# Side-chain edits in a minibinder against spastin

The surface of spastin covered by the binder was formed mainly by helices, whose hydrophobic side chains lay between basic residues at one end and acidic residues at the other. A 78-residue minibinder met this surface with its second helix and the acidic tail that followed.

Target sequence: MGSMEAERVRVFHKQAFEYISIALRIDEDEKAGQKEQAVEWYKKGIEELEKGIAVIVTGQGEQCERARRLQAKMMTNLVMAKDRLQLLE

Starting binder: SNNEEKLKALIKLVIASLKTIKELIEKLIEVLEELKDSDDDEESEELEEEAERLMGRIERKIYRLIFNINFYDPDEDD

Modelled complex:
Amino acid sequence: MGSMEAERVRVFHKQAFEYISIALRIDEDEKAGQKEQAVEWYKKGIEELEKGIAVIVTGQGEQCERARRLQAKMMTNLVMAKDRLQLLE
Amino acid sequence: SNNEEKLKALIKLVIASLKTIKELIEKLIEVLEELKDSDDDEESEELEEEAERLMGRIERKIYRLIFNINFYDPDEDD
Repeated sequence: MGSMEAERVRVFHKQAFEYISIALRIDEDEKAGQKEQAVEWYKKGIEELEKGIAVIVTGQGEQCERARRLQAKMMTNLVMAKDRLQLLE
Repeated sequence: SNNEEKLKALIKLVIASLKTIKELIEKLIEVLEELKDSDDDEESEELEEEAERLMGRIERKIYRLIFNINFYDPDEDD
């Protein structure tokens, strides 16, 4: 039970990393007409970050503690991604 | 260990990114010094546009650098 929640957090984190990495590459490219594409990928990453943060991880043990530490990092990334998204919109 | 290799790769990435950011900051400073001394409206507008472009490049590289640091998970693959 606790390890299932921890695994869900890790899956959301990996998915968020993938989406935001795509957004960052497009954002840096400076090509005309790609700003809207970066916005959409940031939005996808933000959604995965919010899902991962919302998982309730109350189990004991190392895997659950790692997942909660990962959620704290996801909160920082969420703030940064929202800030960047606001600047682009 | 695998985590040690991942950390060393991250540090290498951070160092390379910081070197690029440093070069962009130095170029931005040069543009701003020229803008300070400019007496021509058209030259000043061109220098302002270049400064804005350089500031945008710096901002994007800093975002990418910080995201890579924050997404680093030393516990991955356990």

All structures and effects on binding described here came from computation, not experiment. Each variant was compared with the parent sequence, meaning the best design up to that point.

1. Y63L replaced a tyrosine in the binder's second helix that rested against spastin's Met80 and Arg84. Predicted affinity was higher, and this variant became the parent sequence. Leu63 kept the contact with Arg84 and met the target's Leu24 in place of Met80, suggesting that a compact aliphatic side chain fitted better here.

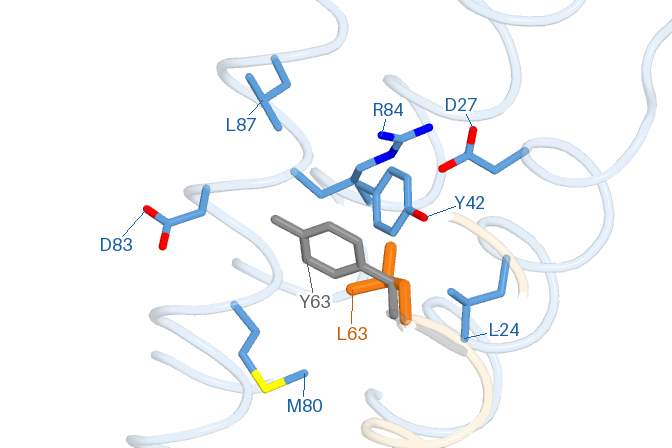
Y63L near spastin's Leu24, Met80 and Arg84, with the old side chain in gray, the new one in orange and target residues in blue. Dashes in these pictures mark polar contacts in a single prediction; the description keeps to bonds found in a majority of the models.

2. L63F, N70D, F71L and D75E were combined. On spastin, Leu63 had touched Leu24 and Arg84, Asn70 had hydrogen-bonded to Asn77, and Asp75 had paired with Arg66 and Arg69. Phe71 had nestled among the target's His13, Ala16, Phe17, Ile20, Leu49 and Asn77. The set was expected to reduce affinity. The binder shifted, Leu71 reached only spastin's His13, Lys14 and Phe17, and Glu75 formed neither salt bridge. Either loss could have outweighed the wider hydrophobic contacts of Phe63.

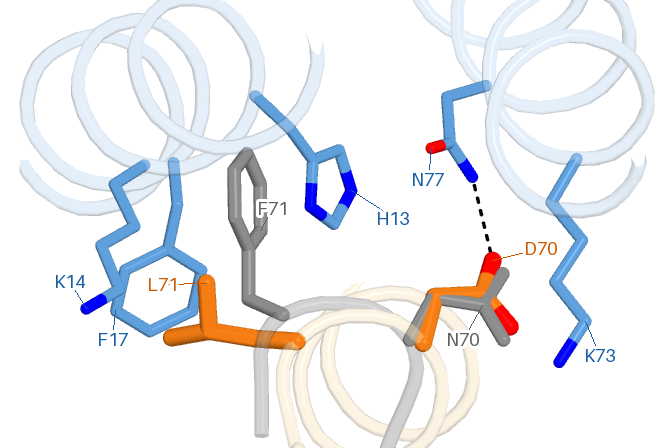
F71L and N70D near spastin's His13, Phe17, Lys73 and Asn77, with the old binder laid onto the new pose.

3. R64F came with the tail edits P74Q, D75P and D78A. Arg64 had lain against spastin's Leu24 and formed a salt bridge with its Glu28. Pro74 had grazed the target's Lys73, Asp75 had paired with its Arg66 and Arg69, and Asp78 had no steady partner. Predicted affinity fell. Gln74 gained a hydrogen bond to spastin's His13, but this probably did not repay the salt bridges that uncharged Phe64 and Pro75 gave up.

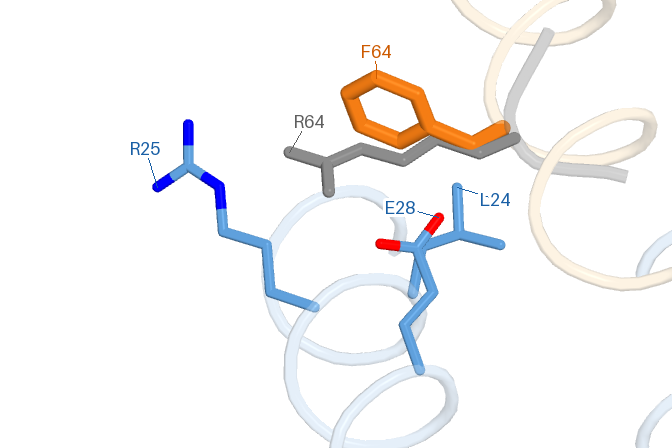
R64F beside spastin's Leu24, Arg25 and Glu28.

4. R57A, R64H and E76D altered side chains that paired with spastin's Glu30, Glu28 and Lys14, respectively. Predicted affinity was about the same, and the parent sequence was retained. Ala57 lost its salt bridge, but His64 hydrogen-bonded to Glu28 and Asp76 still paired with Lys14, which may have limited the cost.

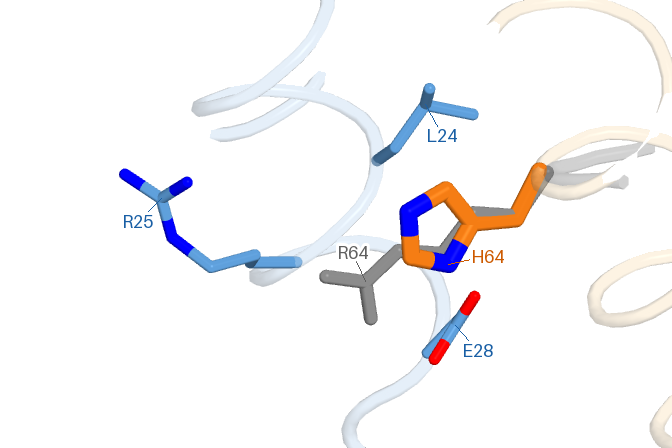
R64H beside spastin's Leu24, Arg25 and Glu28.

5. The next variant carried L32K, E46K, F67I and E76D. The binder's Leu32 and Glu46 had no steady target contacts. Phe67 had touched spastin's Ile20, Leu24, Asn77, Met80 and Ala81, and Glu76 had paired with its Lys14. These edits were expected to enhance affinity, and all were carried forward. Ile67 kept Ile20, Leu24 and Met80, Asp76 kept the salt bridge, and the binder's Leu63 now reached Met80 too. A smaller residue at 67 may have let the helix settle better, although no edit was isolated.

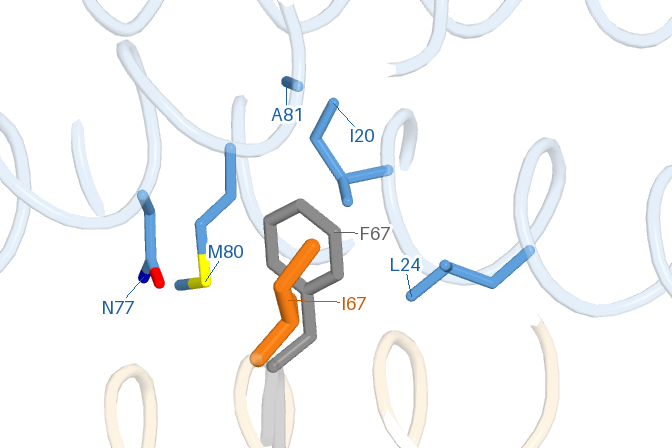
F67I among spastin's Ile20, Leu24, Asn77, Met80 and Ala81.

6. D77P changed a binder tail residue that had no steady partner. The edit was expected neither to help nor to hurt, and it was not kept. Pro77 only brushed spastin's Arg66, so little appeared to have been gained or lost.

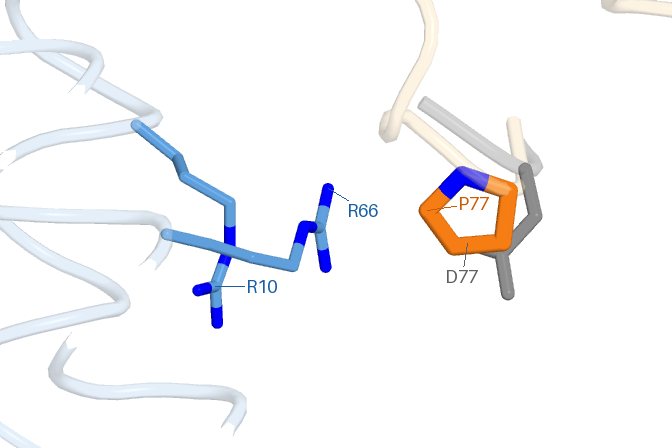
D77P near spastin's Arg10 and Arg66.

7. D73L, P74D and D78E all fell in the tail. Asp73 had touched spastin's Leu70, Pro74 had grazed its Lys73, and Asp78 now paired with its Lys14. Predicted affinity was far lower. Asp74 took over the Leu70 contact, but Leu73 made almost none and Glu78 lost the salt bridge. The binder's Phe71 also lost a backbone hydrogen bond to the target's His13, suggesting that the disturbance spread into the helix.

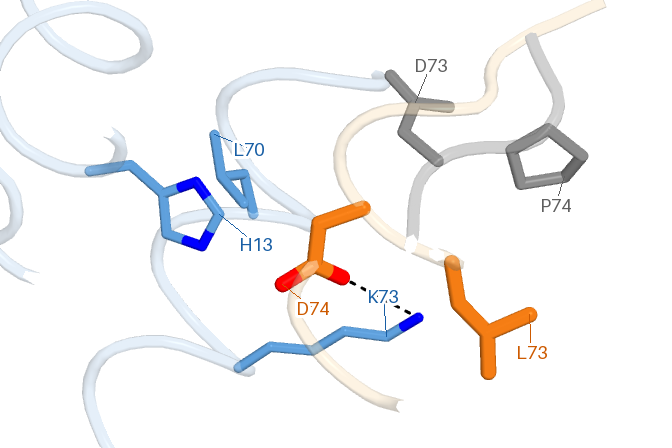
P74D and D73L near spastin's His13, Leu70 and Lys73, with the old binder laid onto the new pose.

8. R64I, N68L, Y72H and P74F were made together. Arg64 had engaged spastin's Leu24 and Glu28, and the backbone of Tyr72 had hydrogen-bonded to its Lys73. Asn68 and Pro74 had only marginal contacts. The combination was expected to hurt greatly. Leu68 gained contact with the target's Phe17 and His72 kept the backbone bond, but Ile64 could not form a salt bridge, and the binder's Asp76 and Asp78 both let go of spastin's Lys14. The lost charge pairs were a plausible cause.

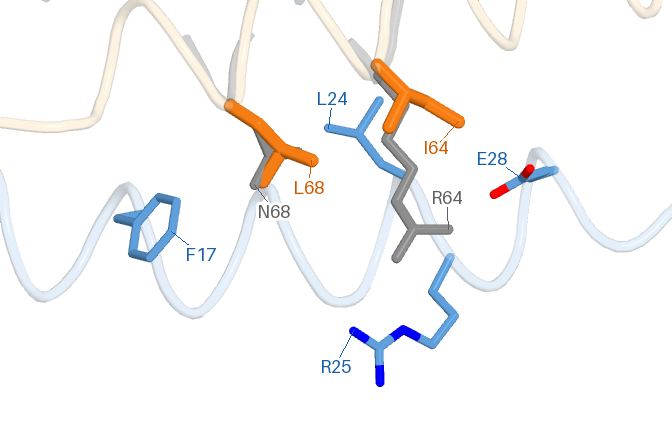
R64I and N68L near spastin's Phe17, Leu24, Arg25 and Glu28.

9. R60N, R64W and F71H replaced the arginines paired with spastin's Glu30 and Glu28, along with the phenylalanine lodged near its Ala16, Ile20 and Leu49. Predicted affinity was essentially unchanged, so the parent sequence stayed. In a shifted pose, Asn60 hydrogen-bonded to the backbone of the target's Leu24, Trp64 lay against its Ser21 and Leu24, and His71 touched only its His13 and Phe17. The contacts did not readily explain why so many losses were tolerated.

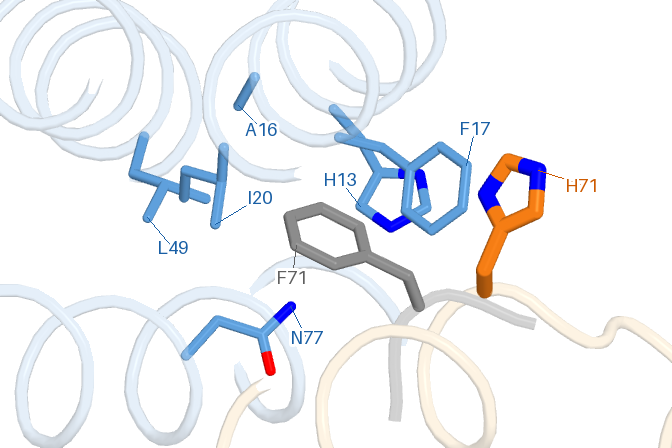
F71H among spastin's His13, Ala16, Phe17, Ile20, Leu49 and Asn77.

10. A16S placed a hydroxyl group in the binder's first helix, where the alanine had no steady target contact. No appreciable change in affinity was predicted, and the edit was set aside. Ser16 likewise stayed clear of spastin, which probably accounted for the result.

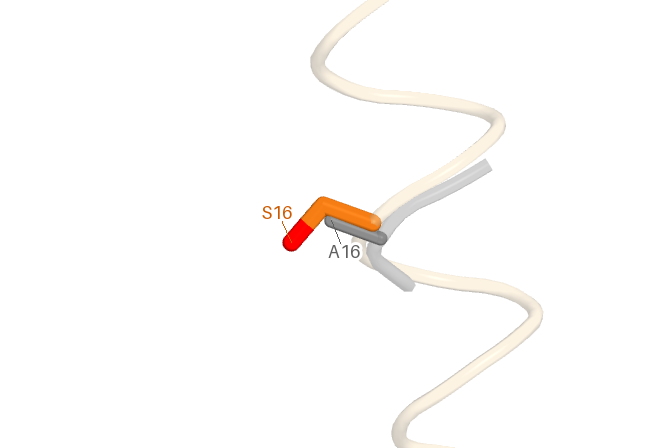
A16S, with no target residue close enough to be drawn.

11. R64W, F71L and P74I altered the arginine paired with spastin's Glu28, the phenylalanine reaching its Ala16 and Leu49, and the proline near its Lys73. Predicted affinity dropped sharply. The variant could not be placed reliably on the target, so its contacts were unknown. Since variant 9 had tolerated Trp64, suspicion fell on the other edits or the combination.

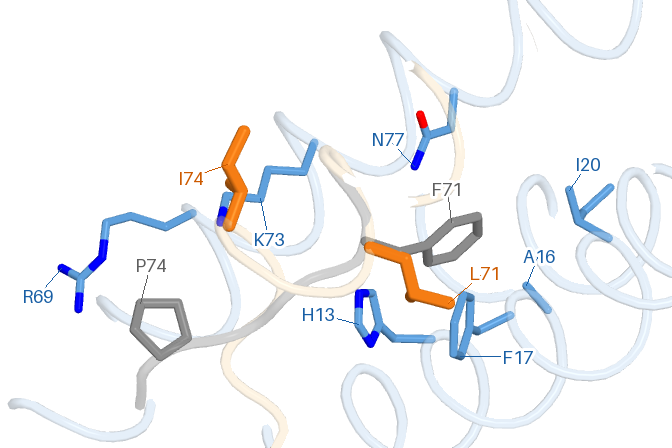
F71L and P74I near spastin's His13, Phe17, Ile20 and Lys73, with the variant laid onto the earlier design's pose.

12. K61H, I67S, F71Y and D78R were introduced together. Lys61 and Asp78 had paired with spastin's Glu28 and Lys14, while Ile67 and Phe71 had covered the hydrophobic surface around its Ile20. The edits were expected to reduce affinity severely. No dependable pose emerged. Hydroxyl groups on a nonpolar surface and a reversed charge near Lys14 were both possible causes.

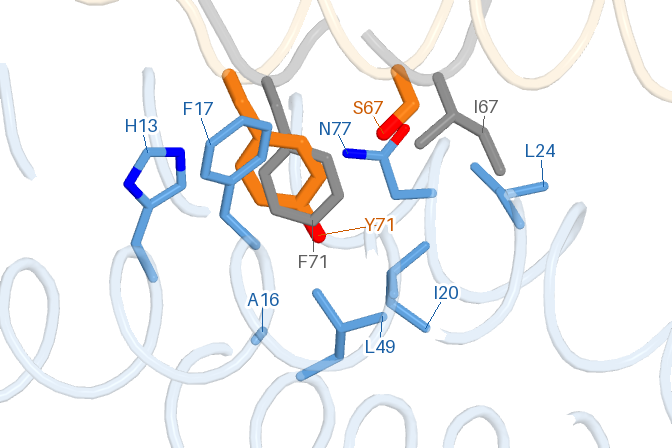
F71Y and I67S near spastin's Ala16, Phe17, Ile20, Leu24 and Leu49.

13. K61L and R64M replaced residues that both formed salt bridges with spastin's Glu28, and D76E lengthened a partner of its Lys14. Predicted affinity was lower. Met64 still touched the target's Leu24, but the salt bridges to Glu28 disappeared, and neither Glu76 nor the binder's Asp78 held Lys14. Weaker charge pairing at both ends of the site was the likely reason.

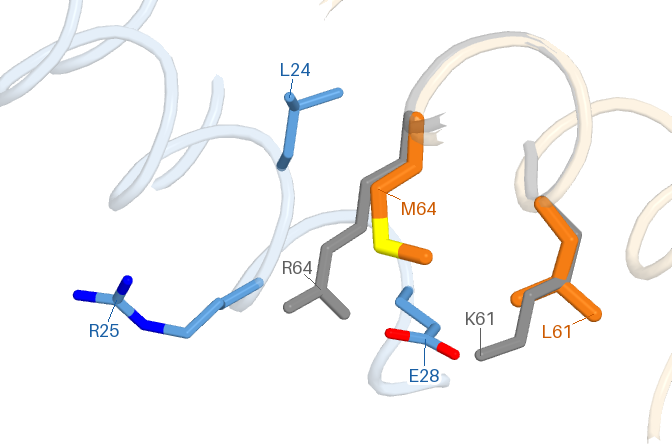
R64M and K61L beside spastin's Leu24, Arg25 and Glu28.

14. N70L alone replaced the binder's amide that hydrogen-bonded to spastin's Asn77. This edit was expected to hurt. Leu70 lay against the target's Thr76 and Asn77 but could offer no side-chain hydrogen bond, and the added nonpolar contact apparently did not compensate.

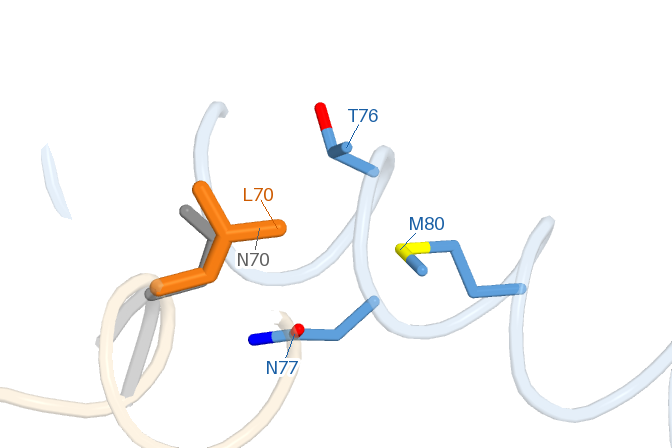
N70L beside spastin's Thr76, Asn77 and Met80.

15. L28H, I66K and I67L were combined. The binder's Leu28 had no steady target contact, Ile66 had touched spastin's Met80, and Ile67 had touched its Ile20, Leu24 and Met80. Predicted affinity rose, and this variant became the parent sequence. Lys66 still lay against Met80, presumably through its aliphatic stem, while Leu67 exchanged Ile20 for the target's Asn77. Leucine may have fitted better and also favors helices more than isoleucine does, but the gain belonged to the set.

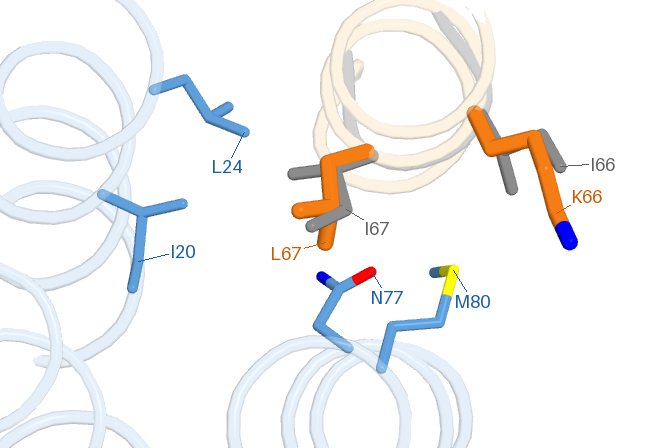
I67L and I66K near spastin's Ile20, Leu24, Asn77 and Met80.

16. R64H was made by itself, at the arginine that touched spastin's Leu24 and paired with its Glu28. The variant had lower predicted affinity. His64 kept both neighbors, but a hydrogen bond replaced the salt bridge, suggesting that the charge mattered in this setting. In variant 4, the accompanying edits or the different parent sequence may have masked that cost.

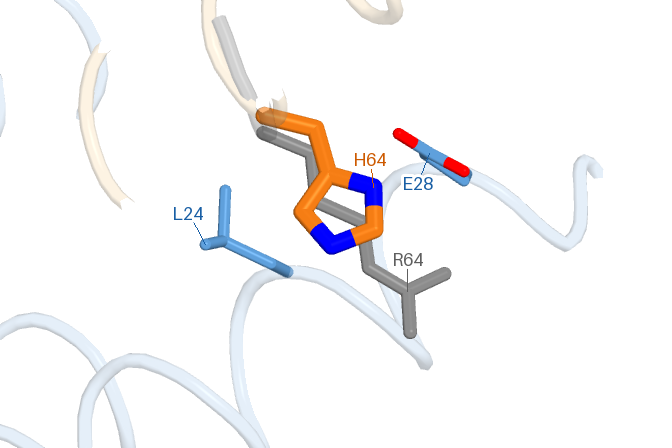
R64H beside spastin's Leu24 and Glu28.

17. The next edits were R57Y, K66Q, N68P and D77E. Arg57 had touched spastin's Glu30, Lys66 its Met80, and Asn68, lightly, its Phe17 and Leu24. The binder's Asp77 now paired with the target's Arg66. A large reduction in affinity was expected. No pose could be assigned with confidence. Proline lacks a backbone amide hydrogen and may have distorted the binding helix, although it was not tested alone.

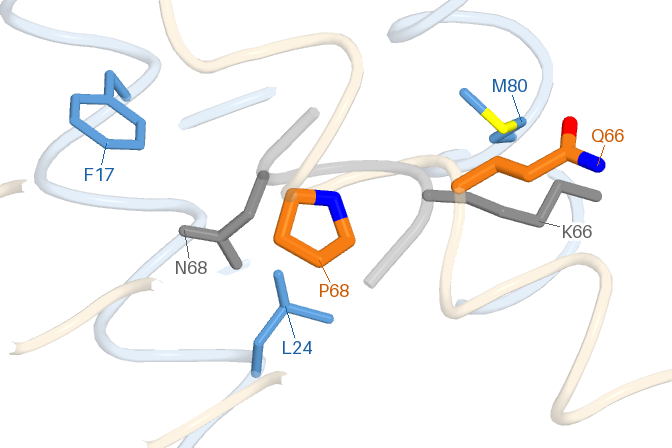
K66Q and N68P near spastin's Phe17, Leu24 and Met80.

18. R64K, L67V and N70Q were each conservative edits. On spastin, Arg64 had engaged Leu24 and Glu28, Leu67 had touched Leu24, Asn77 and Met80, and Asn70 had hydrogen-bonded to Lys73 and Asn77. Predicted affinity was much lower. Lys64 kept the salt bridge, but Val67 reached only Leu24, and Gln70 lost the hydrogen bond to Asn77. Side-chain length therefore seemed to matter as well as chemical class.

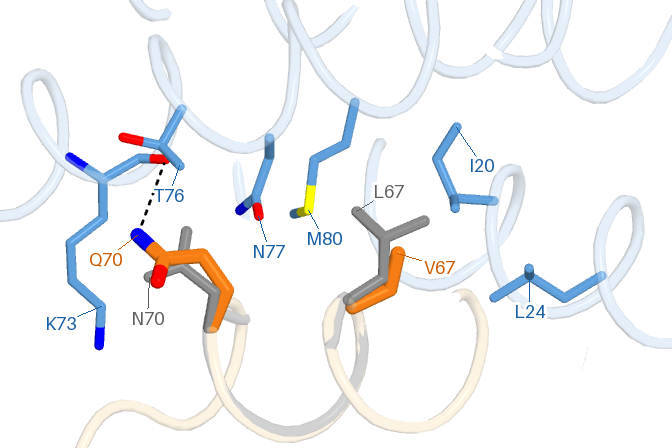
N70Q and L67V near spastin's Leu24, Lys73, Asn77 and Met80.

Variant 15 was the best design overall, with far higher predicted affinity than the start. Relative to the starting binder, it carried L28H, L32K, E46K, Y63L, I66K, F67L and E76D.

Final binder: SNNEEKLKALIKLVIASLKTIKELIEKHIEVKEELKDSDDDEESEKLEEEAERLMGRIERKILRLKLNINFYDPDDDD

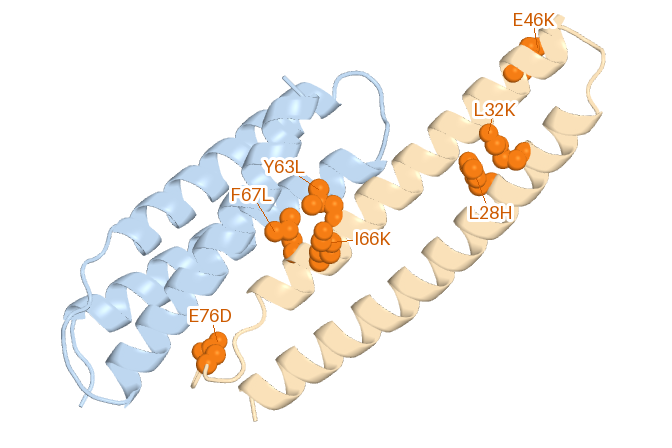
The final complex, with spastin in pale blue, the binder in pale orange and side chains that differ from the start as orange spheres.

At the center of the site, the predictions favored medium-sized aliphatic side chains against spastin's Leu24 and Met80: leucine at binder position 63, and leucine or isoleucine at 67. Serine and valine at 67 appeared only in variants with much lower predicted affinity. The binder's Phe71 reached the target's Ala16, Ile20 and Leu49, and no replacement was part of an improvement, although histidine was tolerated in a shifted pose. Binder position 70 favored asparagine, hydrogen-bonded to spastin's Asn77.

At the edges, the predictions favored complementary charge. The binder's Arg64, accompanied by Arg53, Arg60 and Lys61, faced spastin's Glu28 and Glu30, while tail aspartates at 75 to 78 paired with its Lys14, Arg66 and Arg69. The changes to avoid, judged mostly from combined edits, were stripping these charge pairs, shortening the central hydrophobic side chains too far, exchanging Asn70 for a nonpolar residue and placing proline within the binding helix.